Side-chain substitutions in a minibinder against a 3-hydroxyacyl-CoA dehydrogenase domain

A tryptophan was the landmark of this site, a large target side chain preceded by a glycine and contacted by two helices of the 83-residue minibinder. The target was a 3-hydroxyacyl-CoA dehydrogenase C-terminal domain-containing protein from Alphaproteobacteria.

Target sequence: MLFAQVLEAVRALEDGVLTDIREGDVGAILGWGFAPWSGGPFSWLDMIGAARAVEICDGLTAAHGARFTAPALLRDMASKGEQFYTRFAATPKAA

Starting binder: SEVEALVRRYARRVAREHRDNPVAIRLLKFFVRLFYAHLGDIRDELTARYPGLSPAERERIIERFRLREMRAVMAKFTRFINN

Predicted complex (target, then binder):
């Protein structure tokens, strides 16, 4: 799993380059070759959880440097226990 | 560098070809970020794999591998956005 690329998806969403996380997930799978079983970078982040993702980012930053810095959006979501597909999708999942 | 020039030239070409397709342009902008992240991953992997090379030889090997890998992912994206 190429975590730097998952973080770039989050940064692209944060910066308004991506405006639809389903478009980003499908595009990453079909156009880039992101693992199809993951459902794409945003779906994969929702599977592992934002808090776990921040822990991984912090470990990778310590081992490999600042390009793995957790984006502010991801830290905010981790602190609130949020998922991408409830916060940014048009149809929220049932609680 | 030669790989960075390749990325810029590719992005300009695809943007021109798809200028009237906003989904393609958004995905292109996203993929440019993925191209640059991938360049970083290649550097980290090859630096770990070839620790005994001189700095000059290491940079040459990284650039060759980066060019080959970028052409491969560009071909994949091109097939995707044209279908």
């Amino acid at each position: 799993m190429l975590f730097a690329q998952v973080l770039e998806a989050v940064r692209a969403l944060e910066d308004g380059v991506l405006t639809d996380i389903r478009e980003g997930d499908v595009g990453a799978i079909l156009g880039w070759g992101f693992a199809p079983w993951s459902g794409g970078p945003f779906s994969w982040l929702d599977m592992i959880g934002a808090a776990r993702a921040v822990e991984i980012c912090d470990g990778l930053t310590a081992a490999h440097g600042a390009r793995f810095t957790a984006p502010a959006l991801l830290r905010d979501m981790a602190s609130k226990g949020e998922q991408f597909y409830t916060r940014f999708a048009a149809t929220p999942k049932a609680a | 560098s030669e790989v960075e020039a390749l990325v810029r030239r590719y992005a300009r070409r695809v943007a021109r070809e798809h200028r009237d397709n906003p989904v393609a342009i958004r995905l292109l902008k996203f993929f440019v970020r993925l191209f640059y992240a991938h360049l970083g991953d290649i550097r980290d992997e090859l630096t770990a794999r070839y620790p005994g090379l001189s700095p000059a030889e290491r940079e040459r090997i990284i650039e060759r591998f980066r060019l080959r890998e970028m052409r491969a992912v560009m071909a994949k994206f091109t097939r995707f956005i044209n279908n």

Binder helix 2 supplied most of the interface, running from the target's Glu23 past that tryptophan, Trp32, to Arg67. Helix 3 covered target residues Gly27 and Leu30 to Gly33. All structures and binding effects here came from computation, not measurement. Each variant was compared with the parent sequence, meaning the best design up to that point, and its substitutions were carried forward only if it became the new parent.

1. Asp41 to Trp: a worse predicted binder. On binder helix 2, Asp41 had formed a salt bridge with the target's Arg67. The tryptophan rested against target Met1 instead, and that nonpolar contact apparently did not repay the loss of the charge pair.

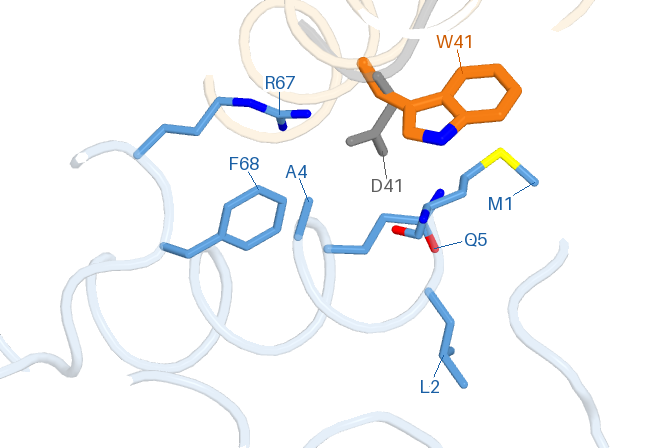
Asp41 to Trp near target Met1 and Arg67, with the old side chain gray, the new one orange and target residues blue. Dashes in these pictures mark polar contacts in a single prediction; some don't hold up in repeat predictions, and the text doesn't count them.

2. In the Leu27 to Ile variant, predicted binding was far weaker than in the parent sequence. Leu27, on helix 2, had leaned on target Glu23, whereas isoleucine found no steady partner, and binder Val23 lost Glu23 too. Isoleucine branches closer to the backbone, so shape was a likelier problem than size.

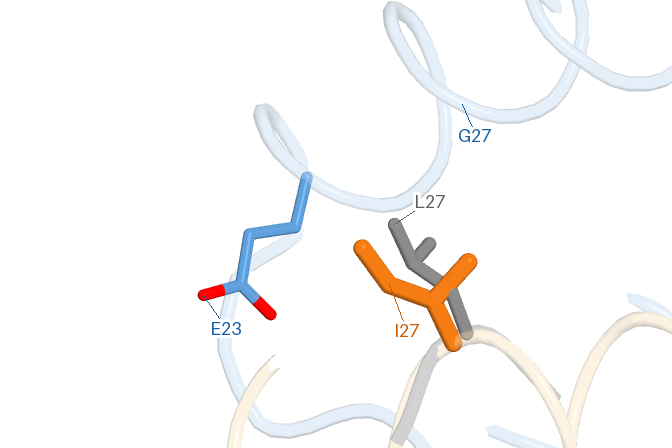
Leu27 to Ile beside target Glu23 and Gly27.

3. Once Phe31 to Thr and Ala37 to Glu were made, the binder was expected to grip much more loosely. Phe31 had covered target Gly27, Gly31 and Trp32, a surface the small threonine hardly reached. Glu37 gained a salt bridge to target Arg67 but sat near the like charge of target Glu8. Lost packing, repulsion or both could have been responsible.

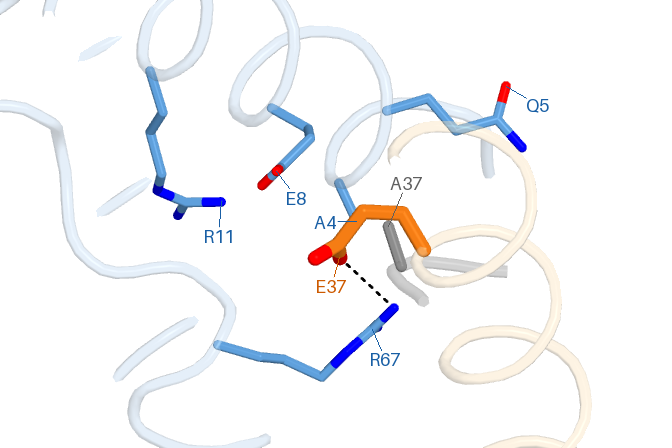
Ala37 to Glu among target Ala4, Gln5, Glu8 and Arg67.

4. In the model, Leu27 to Gln appeared to leave the binder better at binding. The glutamine replaced simple packing on target Glu23 with a hydrogen bond to its backbone, which neither leucine nor isoleucine could offer from its side chain, and this plausibly explained the gain. Elsewhere, binder Phe30 added target Ala12 and Ala28, and binder His38 bonded to target Gln5, although binder Phe31 lost its glycine contacts. This variant became the parent sequence.

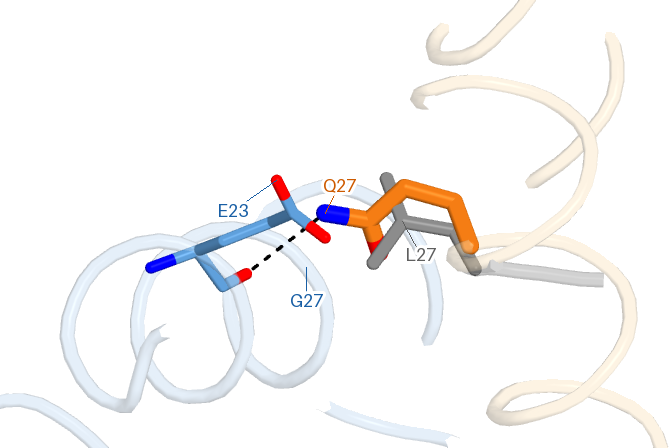
Leu27 to Gln beside target Glu23 and Gly27.

5. Ala37 to Ile: a poorer binder, by prediction. Ala37 had touched target Glu8 while its backbone hydrogen-bonded to target Arg67. Isoleucine spread over target Ala4, Gln5 and Glu8, but the backbone bond disappeared, as did the bond from binder His38 to Gln5. The extra bulk may have kept helix 2 from sitting close.

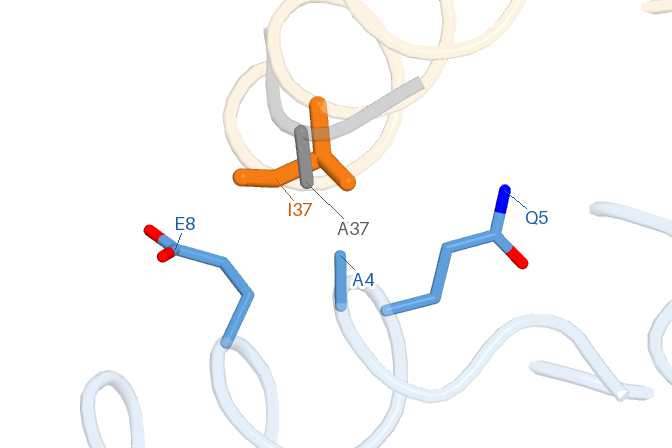
Ala37 to Ile with target Ala4, Gln5 and Glu8.

6. With His38 to Trp and Phe80 to Leu, the computed hold on the target was much weaker. Trp38 still contacted target Gln5 and Trp32 but lacked the histidine's hydrogen bond. On helix 3, Leu80 kept target Leu30 and gave up Gly27 and Gly31. Glycines expose backbone that a flat ring can cover well, so losing the ring probably mattered, though neither substitution was tested alone.

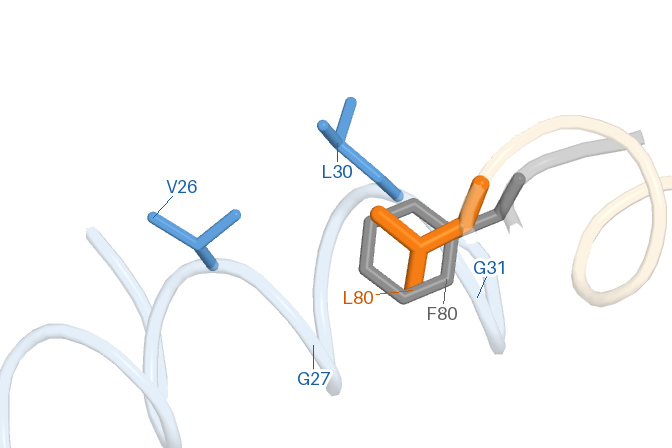
Phe80 to Leu with target Gly27, Leu30 and Gly31.

7. After Phe30 to Val and Phe35 to Asn, the predicted grip was far looser, and the binder could not be placed reliably on the target. Phe30 had nestled among target Ala9, Ala12, Leu18, Gly24 and Ala28, while Phe35 had only grazed target Trp32. Underfilling that nonpolar patch with valine seemed the likelier cause, but the asparagine could have contributed.

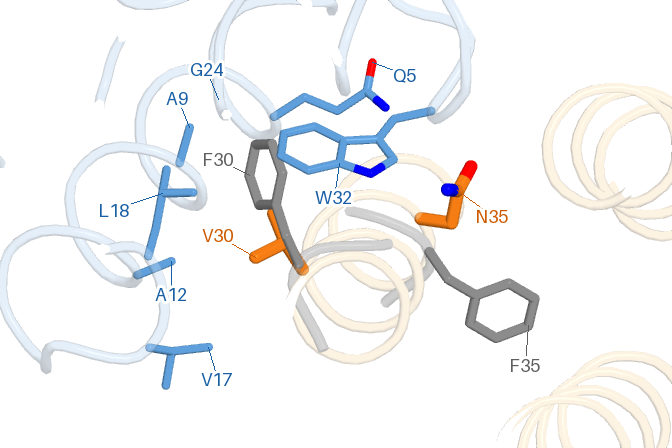
Phe30 to Val and Phe35 to Asn with target Ala9, Ala12, Leu18, Gly24 and Trp32.

8. As modelled, Lys76 to Arg left the binder about as good at binding as before. From helix 3, both side chains lay along target Gly31, Trp32 and Gly33. Arginine added hydrogen bonds to the backbone of target Ile29 and Leu30, but these perhaps only replaced bonds to water. The parent sequence kept Lys76.

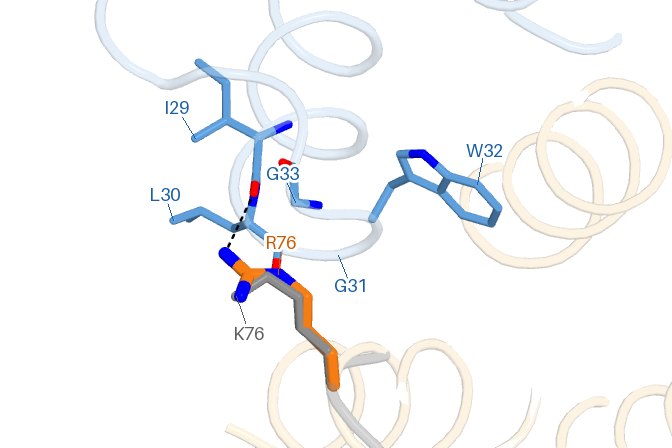
Lys76 to Arg along target Ile29 to Gly33.

9. Phe77 to Ile with Phe80 to Tyr: a far worse binder in the prediction. Position 77 shifted from target Gly31 to Trp32, and Tyr80 retained the contacts with target Gly27, Leu30 and Gly31. Binder Arg26 lost a hydrogen bond to target Thr19, while other packing was gained. The contacts did not explain so large a drop.

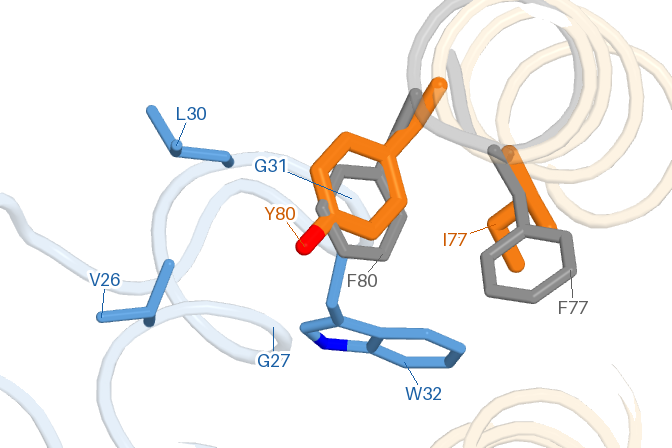
Phe77 to Ile and Phe80 to Tyr with target Gly27, Leu30, Gly31 and Trp32.

10. In the variant carrying Arg33 to Phe and Leu34 to His, binding was computed to be far weaker, and no trustworthy bound arrangement emerged. Arg33 had made salt bridges with target Glu8 and Asp15, and Leu34 had fitted against target Gln5 and Trp32. The pair removed a complementary charge and made a nonpolar contact polar, either of which might have unseated helix 2.

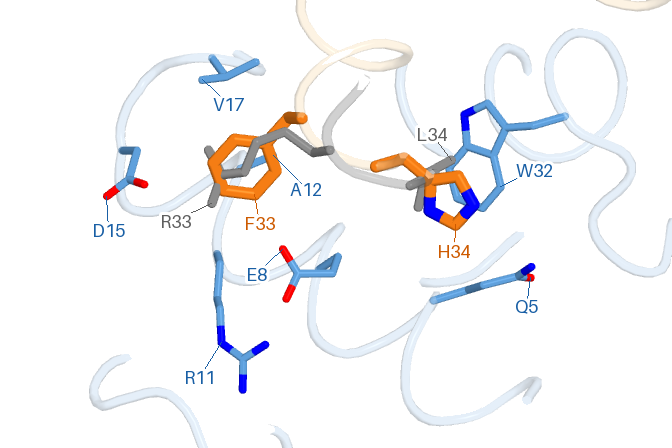
Arg33 to Phe and Leu34 to His with target Gln5, Glu8, Asp15 and Trp32.

11. Once Leu34 to Glu and Val73 to Ala were in place, the binder was predicted to hold on more loosely. Glu34 stayed against target Trp32 and made hydrogen bonds with target Gln5 and Ala9, but brought an acid next to target Glu8. On helix 3, Ala73 lost the valine's contact with Trp32, and binder His38 let go of Gln5 and Trp32. Thinner cover on the tryptophan may have outweighed the new bonds.

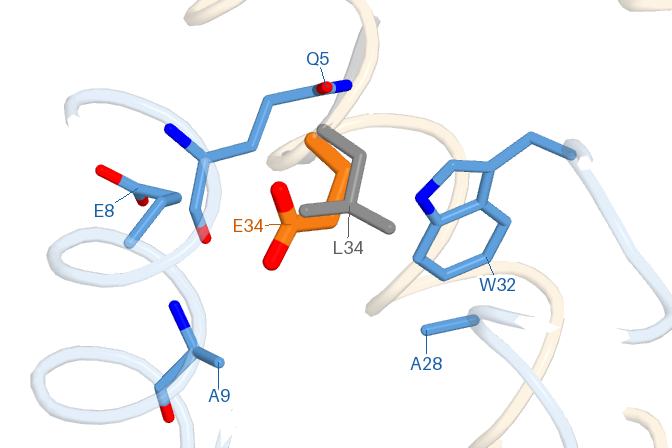
Leu34 to Glu among target Gln5, Glu8, Ala9 and Trp32.

12. In the model, Asp41 to Pro appeared to make the binder worse at binding. The aspartate had bonded to the backbone of target Met1 and paired with target Arg67, whereas proline merely brushed target Ala4. Proline can also distort a helix, but the lost salt bridge, shared with the tryptophan variant, offered the simplest common explanation.

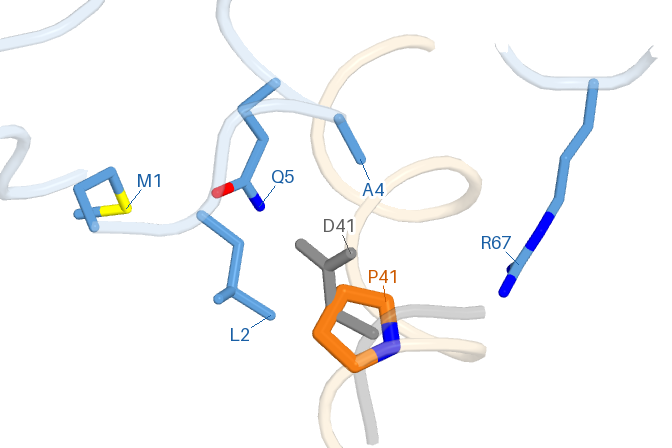
Asp41 to Pro near target Met1, Ala4 and Arg67.

13. Phe35 to Leu with Leu39 to Phe: a better predicted binder. Leu35 settled against target Trp32, which the phenylalanine had only skimmed. Position 39 had no lasting target contact before or after, and binder His38 lost its bond to target Gln5. A closer fit to the tryptophan was a reasonable explanation, though Phe39 might have helped within the binder's own fold. Both substitutions joined Gln27 in the parent sequence.

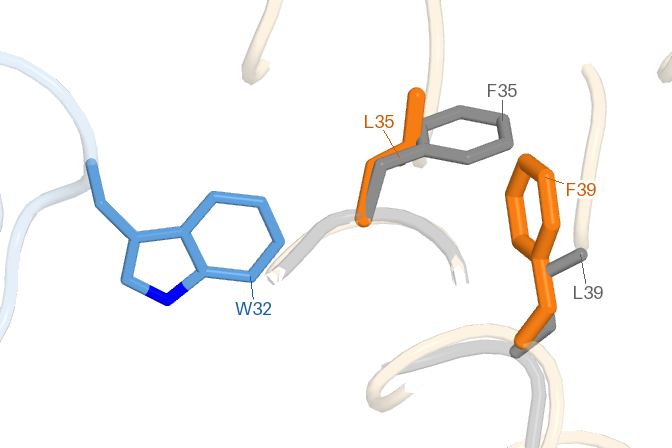
Phe35 to Leu and Leu39 to Phe with target Trp32.

14. With Leu34 to Tyr and Val73 to Phe, expected binding was far weaker than in the parent sequence, and the binder's placement became uncertain. Leu34 had sat among target Gln5, Ala28 and Trp32, and Val73 had also touched Trp32. Adding two aromatic rings there may have overcrowded the space around the tryptophan.

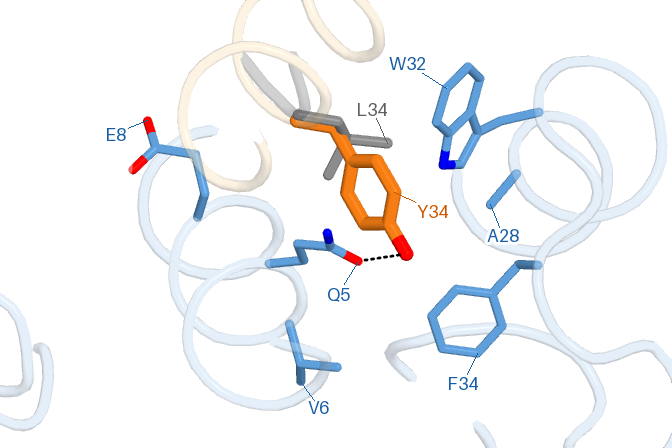
Binder Leu34 to Tyr with target Gln5, Glu8, Ala28 and Trp32.

15. After Arg33 to Tyr, the modelled grip was much looser. The tyrosine contacted target Arg11, Ala12, Asp15 and Val17, and even hydrogen-bonded to Asp15, but the salt bridges to target Glu8 and Asp15 were gone. As a single substitution, this was good evidence that the acidic patch favored a positive charge over broader packing.

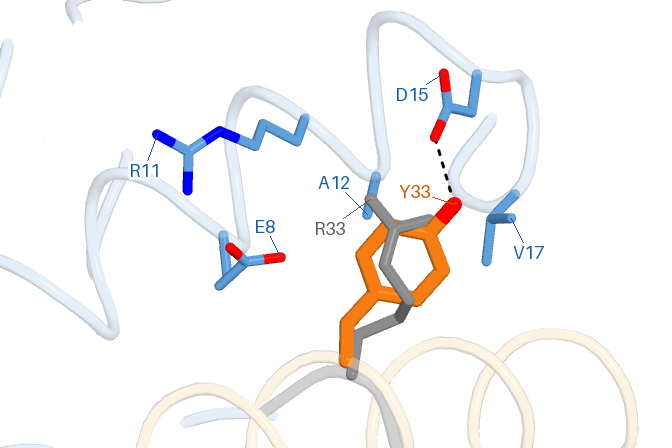
Arg33 to Tyr among target Glu8, Arg11, Ala12, Asp15 and Val17.

16. As computed, Gln27 to Met with Leu34 to Phe left the binder far worse at binding. Met27 touched target Glu23 without the backbone hydrogen bond, and Phe34 kept target Gln5 and Trp32 but lost Ala28. Binder Arg26 also parted from target Thr19, and binder Phe30 from target Ala12. The missing amide and the bulkier ring were both plausible causes.

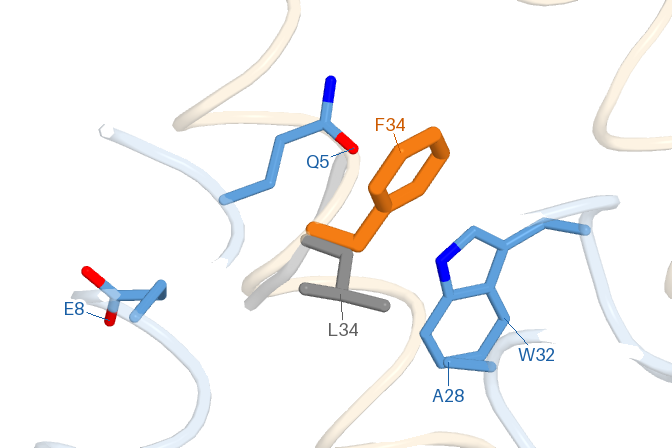
Leu34 to Phe with target Gln5, Glu8, Ala28 and Trp32.

17. Arg26 to Ala with Gly40 to Leu: essentially no change in predicted binding. Ala26 gave up a hydrogen bond to target Thr19 and a salt bridge to target Glu23, and scarcely reached target Val17. Leu40 traded the glycine's backbone bond to target Arg67 for side-chain packing on it. Either those polar contacts were worth little or the substitutions offset each other, and the parent sequence stayed as it was.

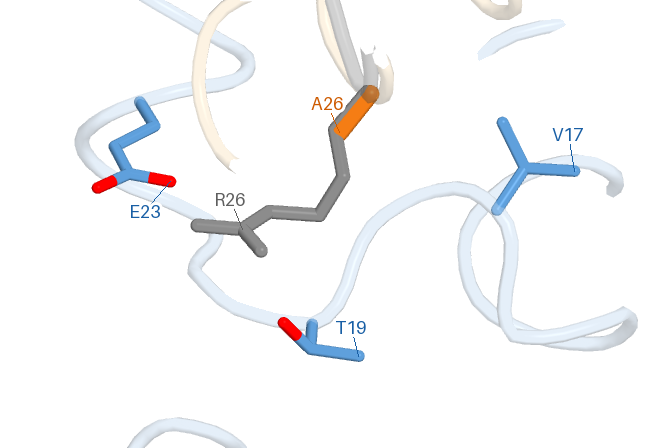
Arg26 to Ala near target Val17, Thr19 and Glu23.

The best design overall was variant 13, which carried Leu27 to Gln, Phe35 to Leu and Leu39 to Phe. It was predicted to bind far better than the start, and its interface was modelled with confidence.

Final binder: SEVEALVRRYARRVAREHRDNPVAIRQLKFFVRLLYAHFGDIRDELTARYPGLSPAERERIIERFRLREMRAVMAKFTRFINN

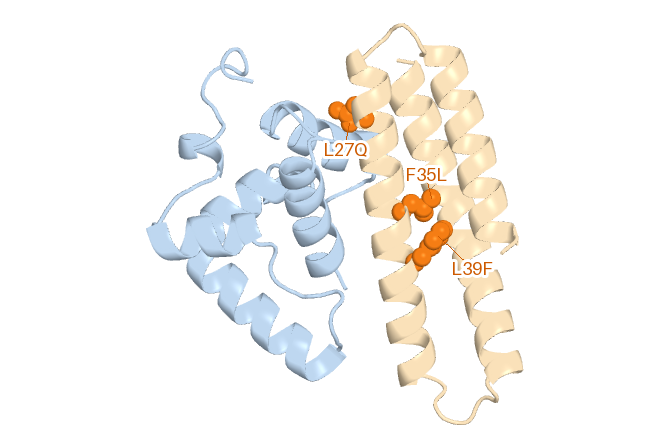
The whole final complex, with the target pale blue, the binder pale orange and side chains that differ from the start as orange spheres.

Taken together, the predictions favored a close nonpolar fit around target Trp32, made by binder Phe31, Leu34, Leu35 and Val73, with His38 and either lysine or arginine at position 76 alongside. They favored phenylalanine at binder position 30, against the target's alanine-rich patch, and at 77 and 80, over its glycine-rich stretch. Most of those preferences came from paired substitutions, so the share of each residue remained uncertain.

Single substitutions gave clearer guidance on the polar contacts. The predictions favored binder Gln27 for the backbone of target Glu23, binder Arg33 for target Glu8 and Asp15, and binder Asp41 and a small Ala37 for target Arg67. They argued against trading the charges at 33 or 41 for aromatic packing, putting isoleucine at 27 or 37 and, more tentatively, shrinking the rings at 30, 31 or 80 or replacing Leu34 with an aromatic or polar side chain.